# Substitutions in a nanobody designed against a Trypanozoon DPH-type MB domain-containing protein

The target was the DPH-type MB domain-containing protein from Trypanozoon.

Target sequence: MHAAPYEEVALSDMLLEDGKLRYPCPCGDLFELSLSEFAKGSVVAECPTCSLTVRIICNEEERHAFLLRCNALNGVRDVVIA

Starting nanobody, numbered sequentially along the chain: DVQLVESGGGLVQAGGSLGLSCAASGTLSSILLMGWYRQAPGKQREMVATSLSKGRPYYADSAKGRFTISRDNAKNTVYLQMNSLKPEDTAVYYCNYLAEDSDGTLGNYWGQGTQVTVSS

Predicted starting complex, target first:
Amino acid sequence: MHAAPYEEVALSDMLLEDGKLRYPCPCGDLFELSLSEFAKGSVVAECPTCSLTVRIICNEEERHAFLLRCNALNGVRDVVIA
Amino acid sequence: DVQLVESGGGLVQAGGSLGLSCAASGTLSSILLMGWYRQAPGKQREMVATSLSKGRPYYADSAKGRFTISRDNAKNTVYLQMNSLKPEDTAVYYCNYLAEDSDGTLGNYWGQGTQVTVSS
Repeated sequence: MHAAPYEEVALSDMLLEDGKLRYPCPCGDLFELSLSEFAKGSVVAECPTCSLTVRIICNEEERHAFLLRCNALNGVRDVVIA
Repeated sequence: DVQLVESGGGLVQAGGSLGLSCAASGTLSSILLMGWYRQAPGKQREMVATSLSKGRPYYADSAKGRFTISRDNAKNTVYLQMNSLKPEDTAVYYCNYLAEDSDGTLGNYWGQGTQVTVSS
């Protein structure tokens, strides 16, 4: 069985660092979910220290748009097209 | 040190079809997003089609119903089948990957582009 998440977090409130979605954990560490796992469909970020989780609120359209935006940011050579 | 290489571009008459392919030369550990973009003379580069590792692909309105993106994840290869081509489809077509290399470093990879010219 799964444990209830500590918090449900909008995707827009997650921090992108080093290829990972991160969010502050009350234990002082960070909830983490790799972009690779997020791209595969995961919405659960876990704290490696205390094992609490957060659930990321997003649908498939938001997931796709977010990854496109990540792609634009990593592609520094291309100006964001809006 | 990954390079993307497009192929399949060329000259085609309106109403014709072309298939583009893009392959990576090098090692990628995970490919999050594959896509095709195009740039016509005097215009900004625009998205044509994109595909996540799972789920349905997304298309620009100008491509819907005529273009089909597909991918072979085992070969890190993406394809674009273009049918019912029109002169306004004339552009340089670029493939693009958002991917992790073998060290887990996230990178944005672009090909050199392949010219597609659609004559009336």

All structures and outcomes reported here were computed from a structural model and, although plausible, have not been verified by experiment.

## Round 1: L106F

The CDR3 substitution L106F left predicted affinity about the same, and the starting design remained the reference. Binder Leu106 had rested against target Leu35. Phe106 could not be placed reliably, so it was unclear whether the ring preserved that hydrophobic contact.

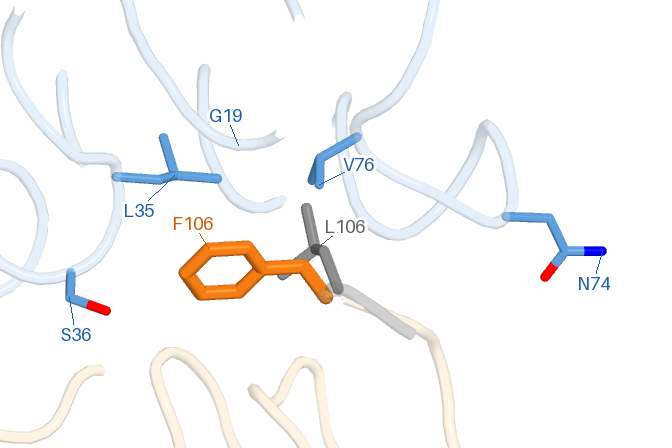
L106F, with the old side chain in gray, the new one in orange and target residues, including Gly19, Leu35 and Ser36, in blue. These views use one predicted model apiece and draw its polar contacts as dashes; the discussion ignores those that don't recur across predictions.

## Round 2: L33Y

L33Y, in CDR1, gave a poorer predicted binder and was not kept. Binder Leu33 had lain against the helical target residues Leu68 and Asn71. The tyrosine's position was uncertain, but its larger, hydroxyl-tipped ring may have been hard to accommodate against the helix.

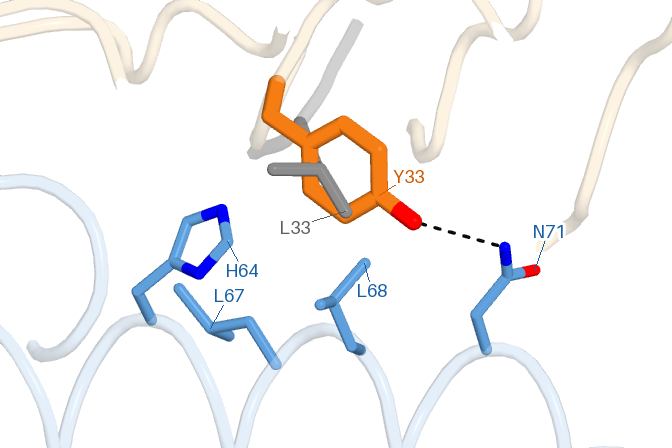
L33Y beside target His64, Leu67, Leu68 and Asn71.

## Round 3: L32F

Predicted affinity was lower with L32F, and the reference stood. In CDR1, binder Leu32 had covered a helical patch formed by target Leu35, Ser36 and Ala39. No dependable geometry emerged for Phe32. Since both side chains are hydrophobic, the loss suggested that size or shape mattered here.

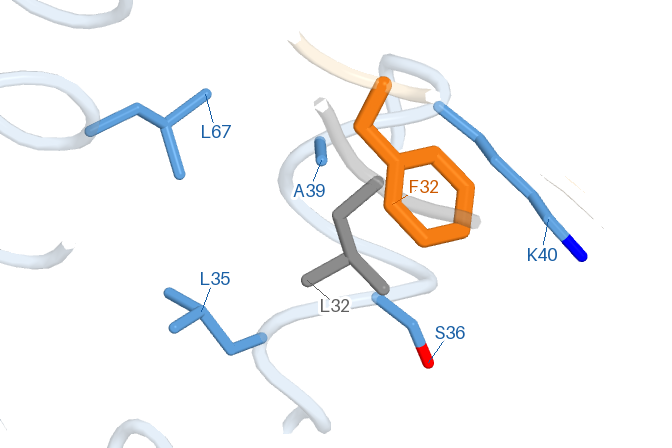
L32F with target Leu35, Ser36, Ala39, Lys40 and Leu67.

## Round 4: L98F

The L98F variant was expected to be a stronger binder and became the reference. In CDR3, binder Leu98 had contacted target Asn71, whereas Phe98 reached both Cys70 and Asn71. The broader ring probably covered this helix more fully, outweighing the loss of contact between binder Leu33 and target Asn71.

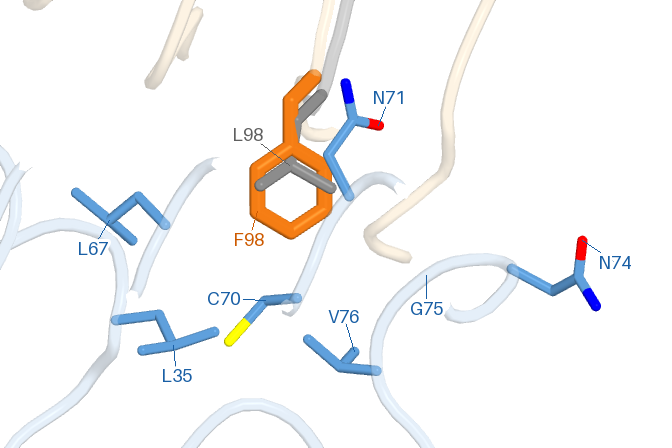
L98F among target residues including Leu35, Cys70, Asn71 and Asn74.

## Round 5: K54Y/F98L

K54Y/F98L made little difference to predicted affinity and was not adopted. In CDR2, binder Lys54 had only grazed target Lys40, while Tyr54 lay against Lys40, Gly41 and Glu60 and hydrogen-bonded to Glu60 and Arg63. Restoring Leu98 gave up target Cys70. Binder Leu52 also lost target His64 and Leu67, and binder Glu100 lost its hydrogen bond to target Ser36. The tyrosine's gains may have offset these losses.

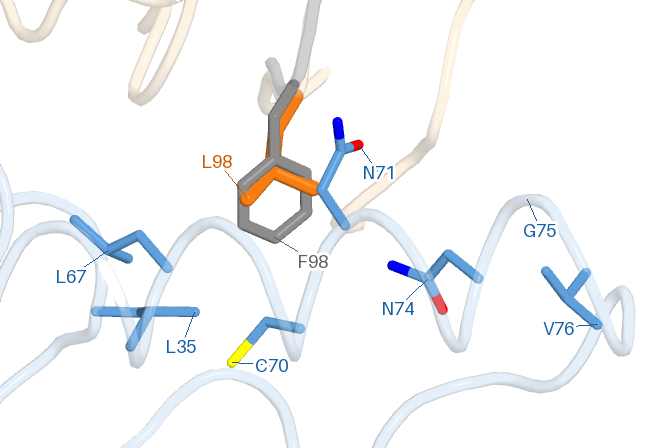
F98L with target Leu35, Leu67, Cys70 and Asn71.

## Round 6: L106K

L106K produced a much poorer predicted binder and was discarded. Binder Leu106 had made a nonpolar contact with target Leu35, and the model did not settle on a position for the lysine. Given that phenylalanine had been tolerated, the likely penalty was a charge beside a hydrophobic surface.

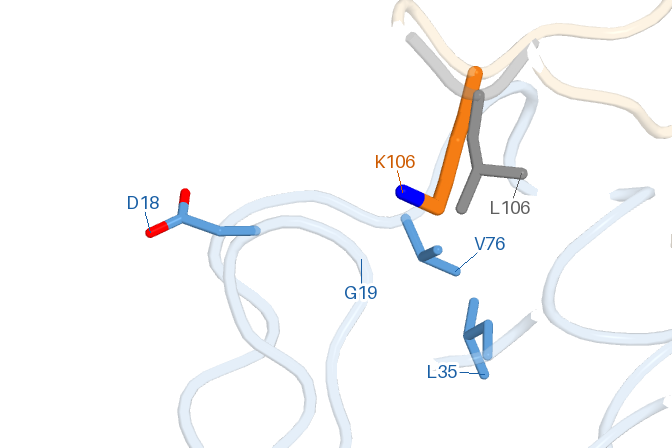
L106K near target Asp18, Gly19, Leu35 and Val76.

## Round 7: L52T/F98L/T105R

With L52T/F98L/T105R, predicted affinity was far lower, so the reference was retained. Binder Leu52 had sat against target Arg63, His64 and Leu67, and Phe98 against Cys70 and Asn71, while Thr105 had no persistent partner. None of the replacements was modelled with confidence. Shrinking two hydrophobic side chains plausibly contributed, although the arginine's effect could not be separated.

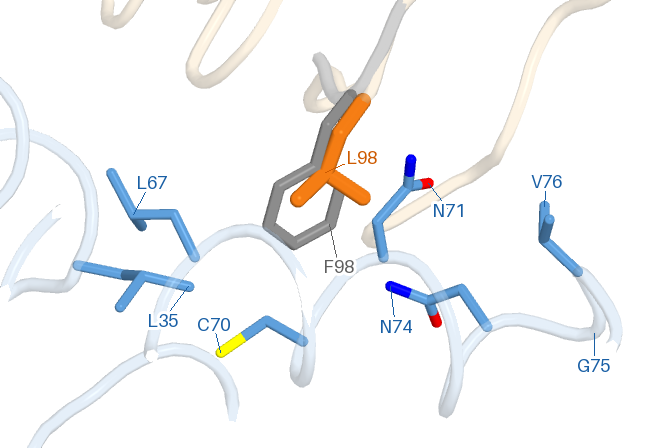
F98L beside target Cys70, Asn71 and Asn74.

## Round 8: P57A/F98Y/L106M

The P57A/F98Y/L106M variant was expected to be a weaker binder and was set aside. Binder Tyr98 kept target Cys70 and Asn71 and added Leu35 and Asn74. However, Met106 exchanged target Leu35 for glancing contacts with Gly19 and Asn74, and Ala57 lost the proline's light touch on target His64. Binder Thr50 also parted from target Leu68, and binder Glu100 lost its bond to target Ser36. These scattered losses may have outweighed the tyrosine's wider reach.

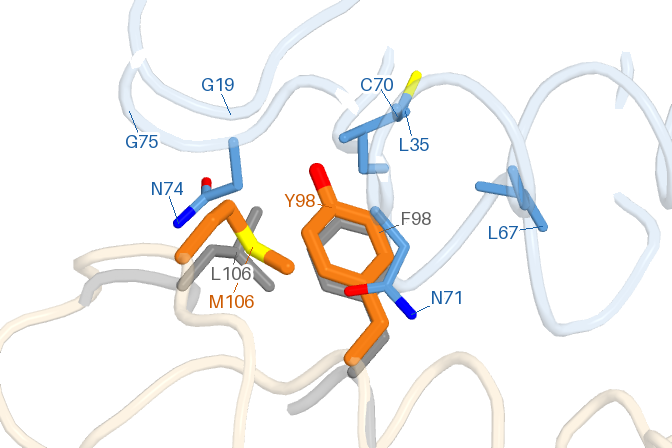
F98Y/L106M with target Gly19, Leu35, Cys70, Asn71 and Asn74.

## Round 9: S51N/L52R

S51N/L52R lowered predicted affinity and was not carried forward. Binder position 51 only skimmed target His64 in either form. Arg52 kept the leucine's contacts with target Arg63 and Leu67, lost His64, and gained a salt bridge to Glu60 and a hydrogen bond to the Ala39 backbone. It also brought its positive charge close to Arg63. That repulsion, with the cost of removing water from a charged group, may have exceeded the gains.

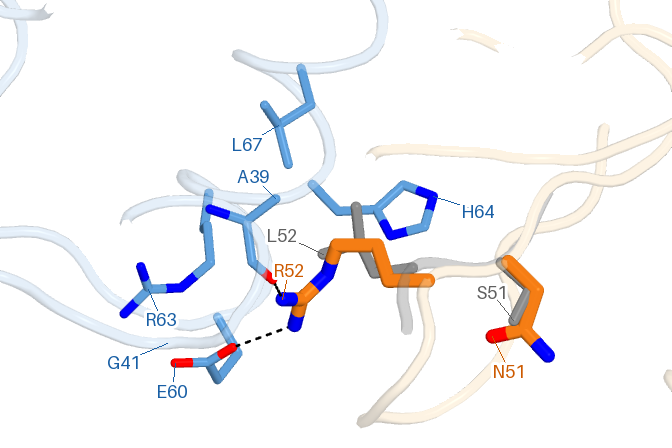
S51N/L52R with target Ala39, Glu60, Arg63, His64 and Leu67.

## Round 10: L32Q

A far poorer predicted binder resulted from L32Q, and the leucine was kept. Binder Leu32 had covered target Leu35, Ser36 and Ala39, whereas the placement of Gln32 remained unresolved. A polar amide probably suited this largely nonpolar patch badly. Together with L32F, the result suggested that both hydrophobicity and fit counted.

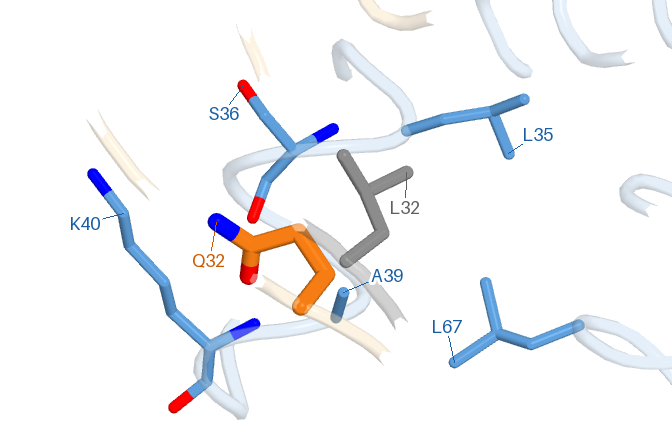
L32Q facing target Leu35, Ser36 and Ala39.

## Round 11: T50V/K54R

T50V/K54R was expected to give a much weaker binder and was rejected. Binder Thr50 had hydrogen-bonded to target His64 and contacted Leu68, while Lys54 only brushed target Lys40. Neither new side chain could be located reliably. Valine resembles threonine in shape but lacks its hydroxyl, so losing the hydrogen bond was a plausible cause, though T50V was not tested alone.

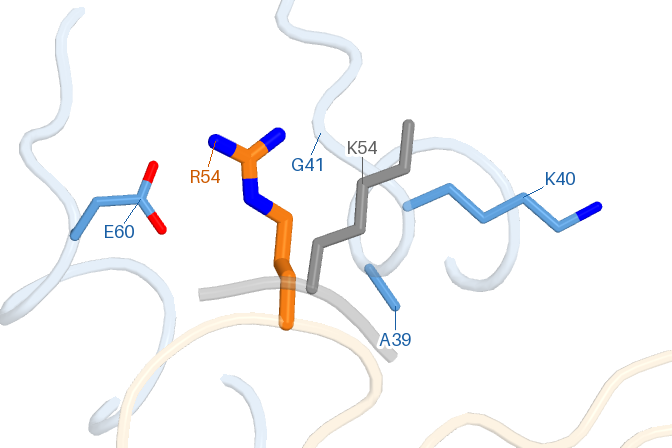
K54R near target Ala39, Lys40, Gly41 and Glu60.

## Round 12: Y58E/N108T

Predicted affinity was higher with Y58E/N108T, and both substitutions joined Phe98 in the reference. Binder Glu58 contacted target His64, as the tyrosine had. Thr108 preserved the asparagine's hydrogen bond to the target Asn71 backbone and added bonds to the Asn71 and Asn74 side chains, while binder Glu100 lost its bond to target Ser36. The richer network around Thr108 offered the readiest explanation, but neither substitution was isolated.

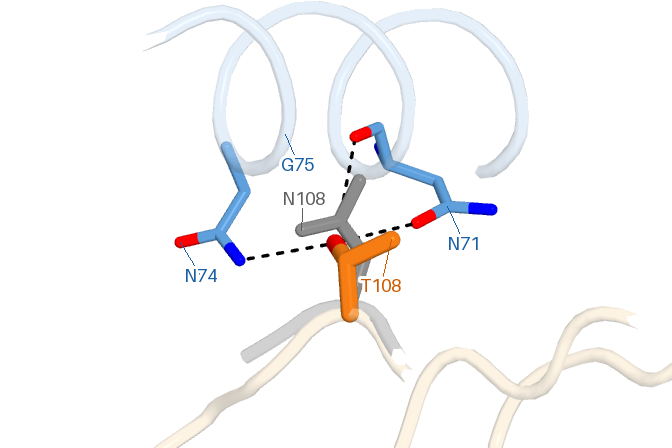
N108T with target Asn71, Asn74 and Gly75.

## Round 13: R56H

R56H yielded a comparable predicted binder, leaving the reference unchanged. Binder Arg56 had made marginal contact with target His64, whereas His56 formed a hydrogen bond from its own backbone to target Glu60. That bond apparently brought little net benefit.

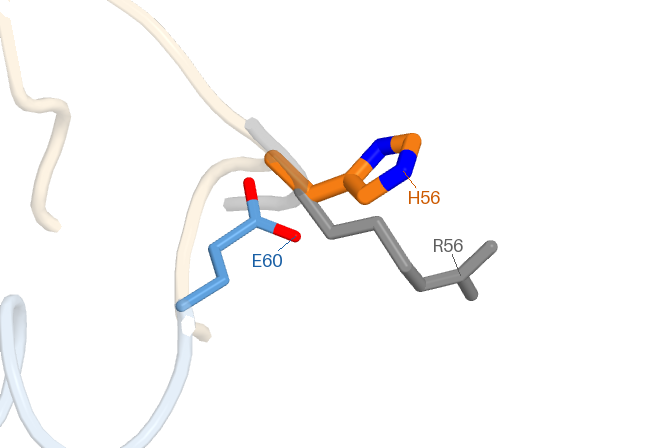
R56H beside target Glu60.

## Round 14: L52D/E58Y/F98L

L52D/E58Y/F98L sharply lowered predicted affinity and was dropped. Binder Asp52 gave up the leucine's contacts with target Arg63, His64 and Leu67 and put a negative charge near Glu60. Tyr58 still met target His64. Leu98 only skimmed target Leu67 and Asn71, where Phe98 had by now engaged Leu35, Cys70, Asn71 and Asn74.

Binder Leu32, Thr50 and Thr108 also lost target Leu35, Leu68 and the Asn71 backbone, respectively. Reduced packing and charge repulsion probably overwhelmed the contacts gained by binder Arg56 with target Glu60 and by binder Glu100 with target Ser36.

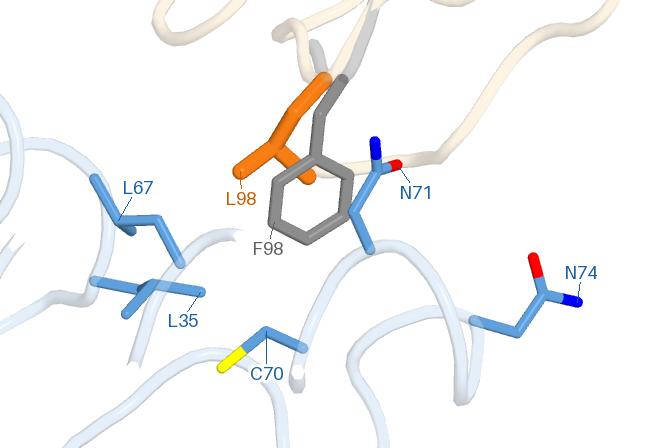
F98L with target Leu35, Leu67, Cys70, Asn71 and Asn74.

## Round 15: S51N/L52I/L106Y

The S51N/L52I/L106Y variant was a poorer predicted binder and did not replace the reference. Binder Asn51 and Ile52 reproduced their predecessors' contacts. Tyr106 kept target Leu35, reached Gly19 and hydrogen-bonded to the backbone and side chain of Ser36. Binder Ser30, Leu33 and Ser53 gained contacts with target Ser36, Asn71 and Ala39, respectively. These changes did not explain the decline.

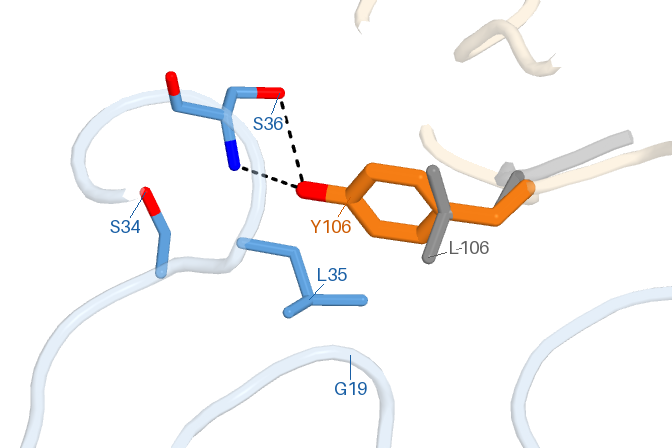
L106Y with target Gly19, Ser34, Leu35 and Ser36.

## Round 16: P57S/G107V/T108Y

P57S/G107V/T108Y was expected to make a far weaker binder and was not retained. Binder Pro57 and Gly107 had lightly touched target His64 and Asn74, respectively, and Thr108 had hydrogen-bonded to target Asn71 and Asn74. The new residues' positions were all uncertain. A bulky tyrosine may have disrupted those bonds, and replacing proline and glycine could also have altered the loop conformations.

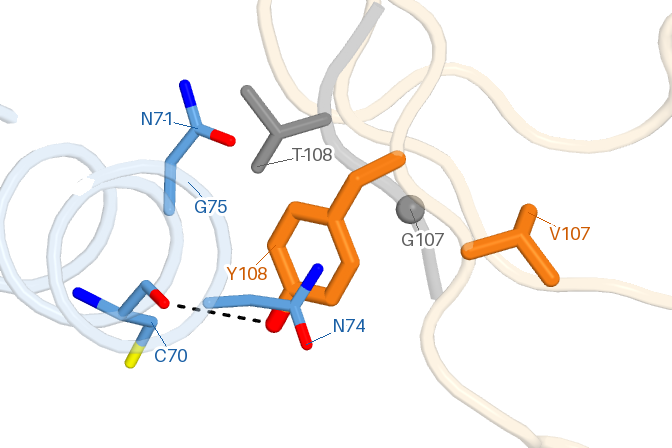
G107V/T108Y near target Cys70, Asn71, Asn74 and Gly75.

## Round 17: L32G/S51T/K54E

Predicted affinity was lower after L32G/S51T/K54E, and the reference stood. Binder Gly32 lost target Leu35 and Ser36 and scarcely reached Ala39. Thr51 stayed at the margin of target His64, and Glu54 traded a faint contact with target Lys40 for one with Glu60. Binder Glu100 regained target Ser36. Removal of the leucine side chain was the likeliest cause, consistent with the earlier substitutions at position 32.

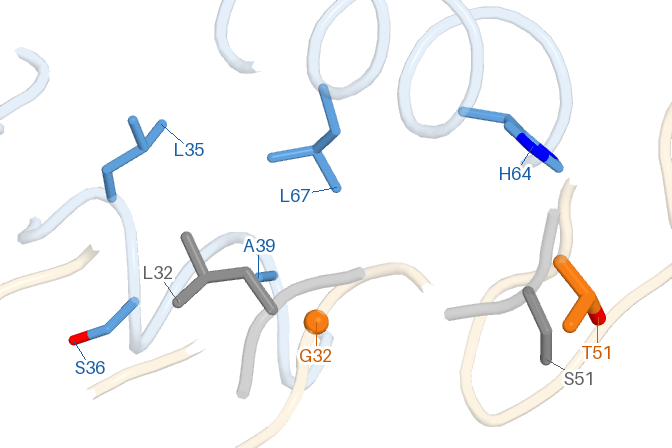
L32G/S51T with target Leu35, Ser36, Ala39, His64 and Leu67.

## Round 18: L52I/R56H/P57D

L52I/R56H/P57D gave a better predicted binder, which became the reference. Binder Ile52 retained target Arg63, His64 and Leu67, and Asp57, like the proline, only grazed His64. Unlike the peripheral arginine, His56 nestled against target Glu60, Glu61 and His64, hydrogen-bonding to His64 through both backbone and side chain. Binder Ser53 gained target Ala39 and Lys40, and binder Leu33 regained Asn71, although binder Leu106 lost Leu35.

R56H alone had been neutral, and L52I had appeared in a poorer variant. The benefit may therefore have depended on the combination, perhaps because the neighbouring changes repositioned the histidine.

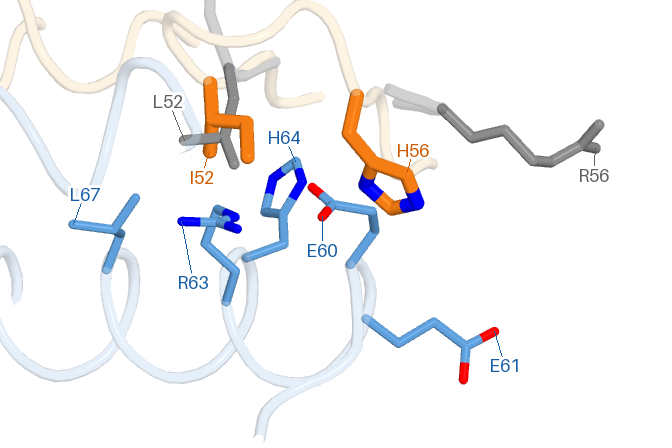
L52I/R56H with target Glu60, Glu61, Arg63, His64 and Leu67.

## Round 19: N96Y

With N96Y, predicted affinity was much lower, and the asparagine was kept. Binder Asn96 had hydrogen-bonded to target Asn71, which Tyr96 hardly contacted. Binder Phe98 lost target Leu35, and Thr108 lost its bonds to the target Asn71 backbone and Asn74, although binder Leu33 gained target Leu67. The large ring probably both removed a hydrogen bond and displaced neighbouring parts of CDR3.

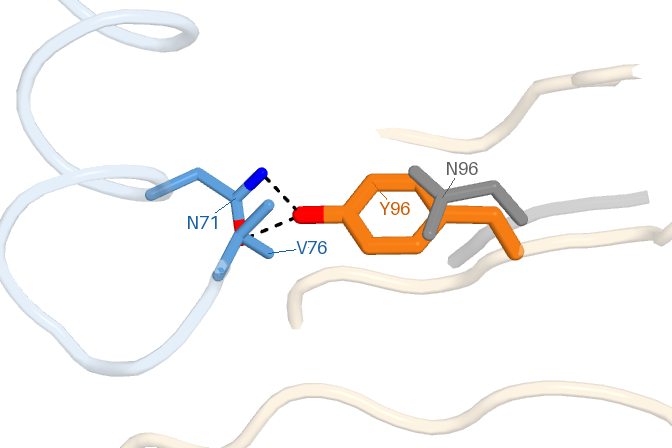
N96Y beside target Asn71 and Val76.

## The final design and what the target favored

The best design was that of round 18, carrying L52I/R56H/P57D/Y58E/L98F/N108T. Its predicted affinity was far higher than that of the starting nanobody, and its interface was modelled with confidence.

Final sequence: DVQLVESGGGLVQAGGSLGLSCAASGTLSSILLMGWYRQAPGKQREMVATSISKGHDEYADSAKGRFTISRDNAKNTVYLQMNSLKPEDTAVYYCNYFAEDSDGTLGTYWGQGTQVTVSS

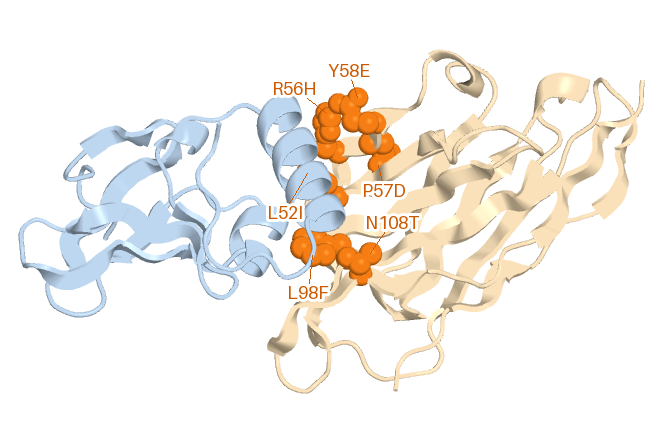
The whole final complex, with the target in pale blue, the binder in pale orange and side chains that differ from the start as orange spheres.

The predictions favored well-fitted hydrophobic side chains against the target's helices. Binder position 32 preferred leucine, over target Leu35, Ser36 and Ala39, as did position 33, over Leu68 and Asn71. Position 52 suited leucine or isoleucine against target Arg63, His64 and Leu67, and position 98 suited phenylalanine against Leu35, Cys70 and Asn71.

The favored polar contacts formed two clusters. Binder Thr50 and, in its final CDR2 setting, His56 hydrogen-bonded to target His64, while the compact binder residues Asn96 and Thr108 bonded to target Asn71, with Thr108 also reaching Asn74. Binder Ser53 and Lys54 extended the final interface around target Ala39 and Lys40. Binder Glu58 was tolerated despite lying near target Glu61, and the hydrogen bond from binder Glu100 appeared dispensable.

The predictions argued against aromatic replacements at binder positions 32, 33 and 96, glutamine at 32 and lysine at 106. Less directly, because the evidence came from combined substitutions, they disfavored glycine at 32, a charged or small polar residue at 52, loss of the hydroxyl at 50 and a bulky ring at 108. Additional contacts did not by themselves ensure higher predicted affinity, and the favored designs kept both the central hydrophobic packing and the hydrogen bonds to target His64 and Asn71.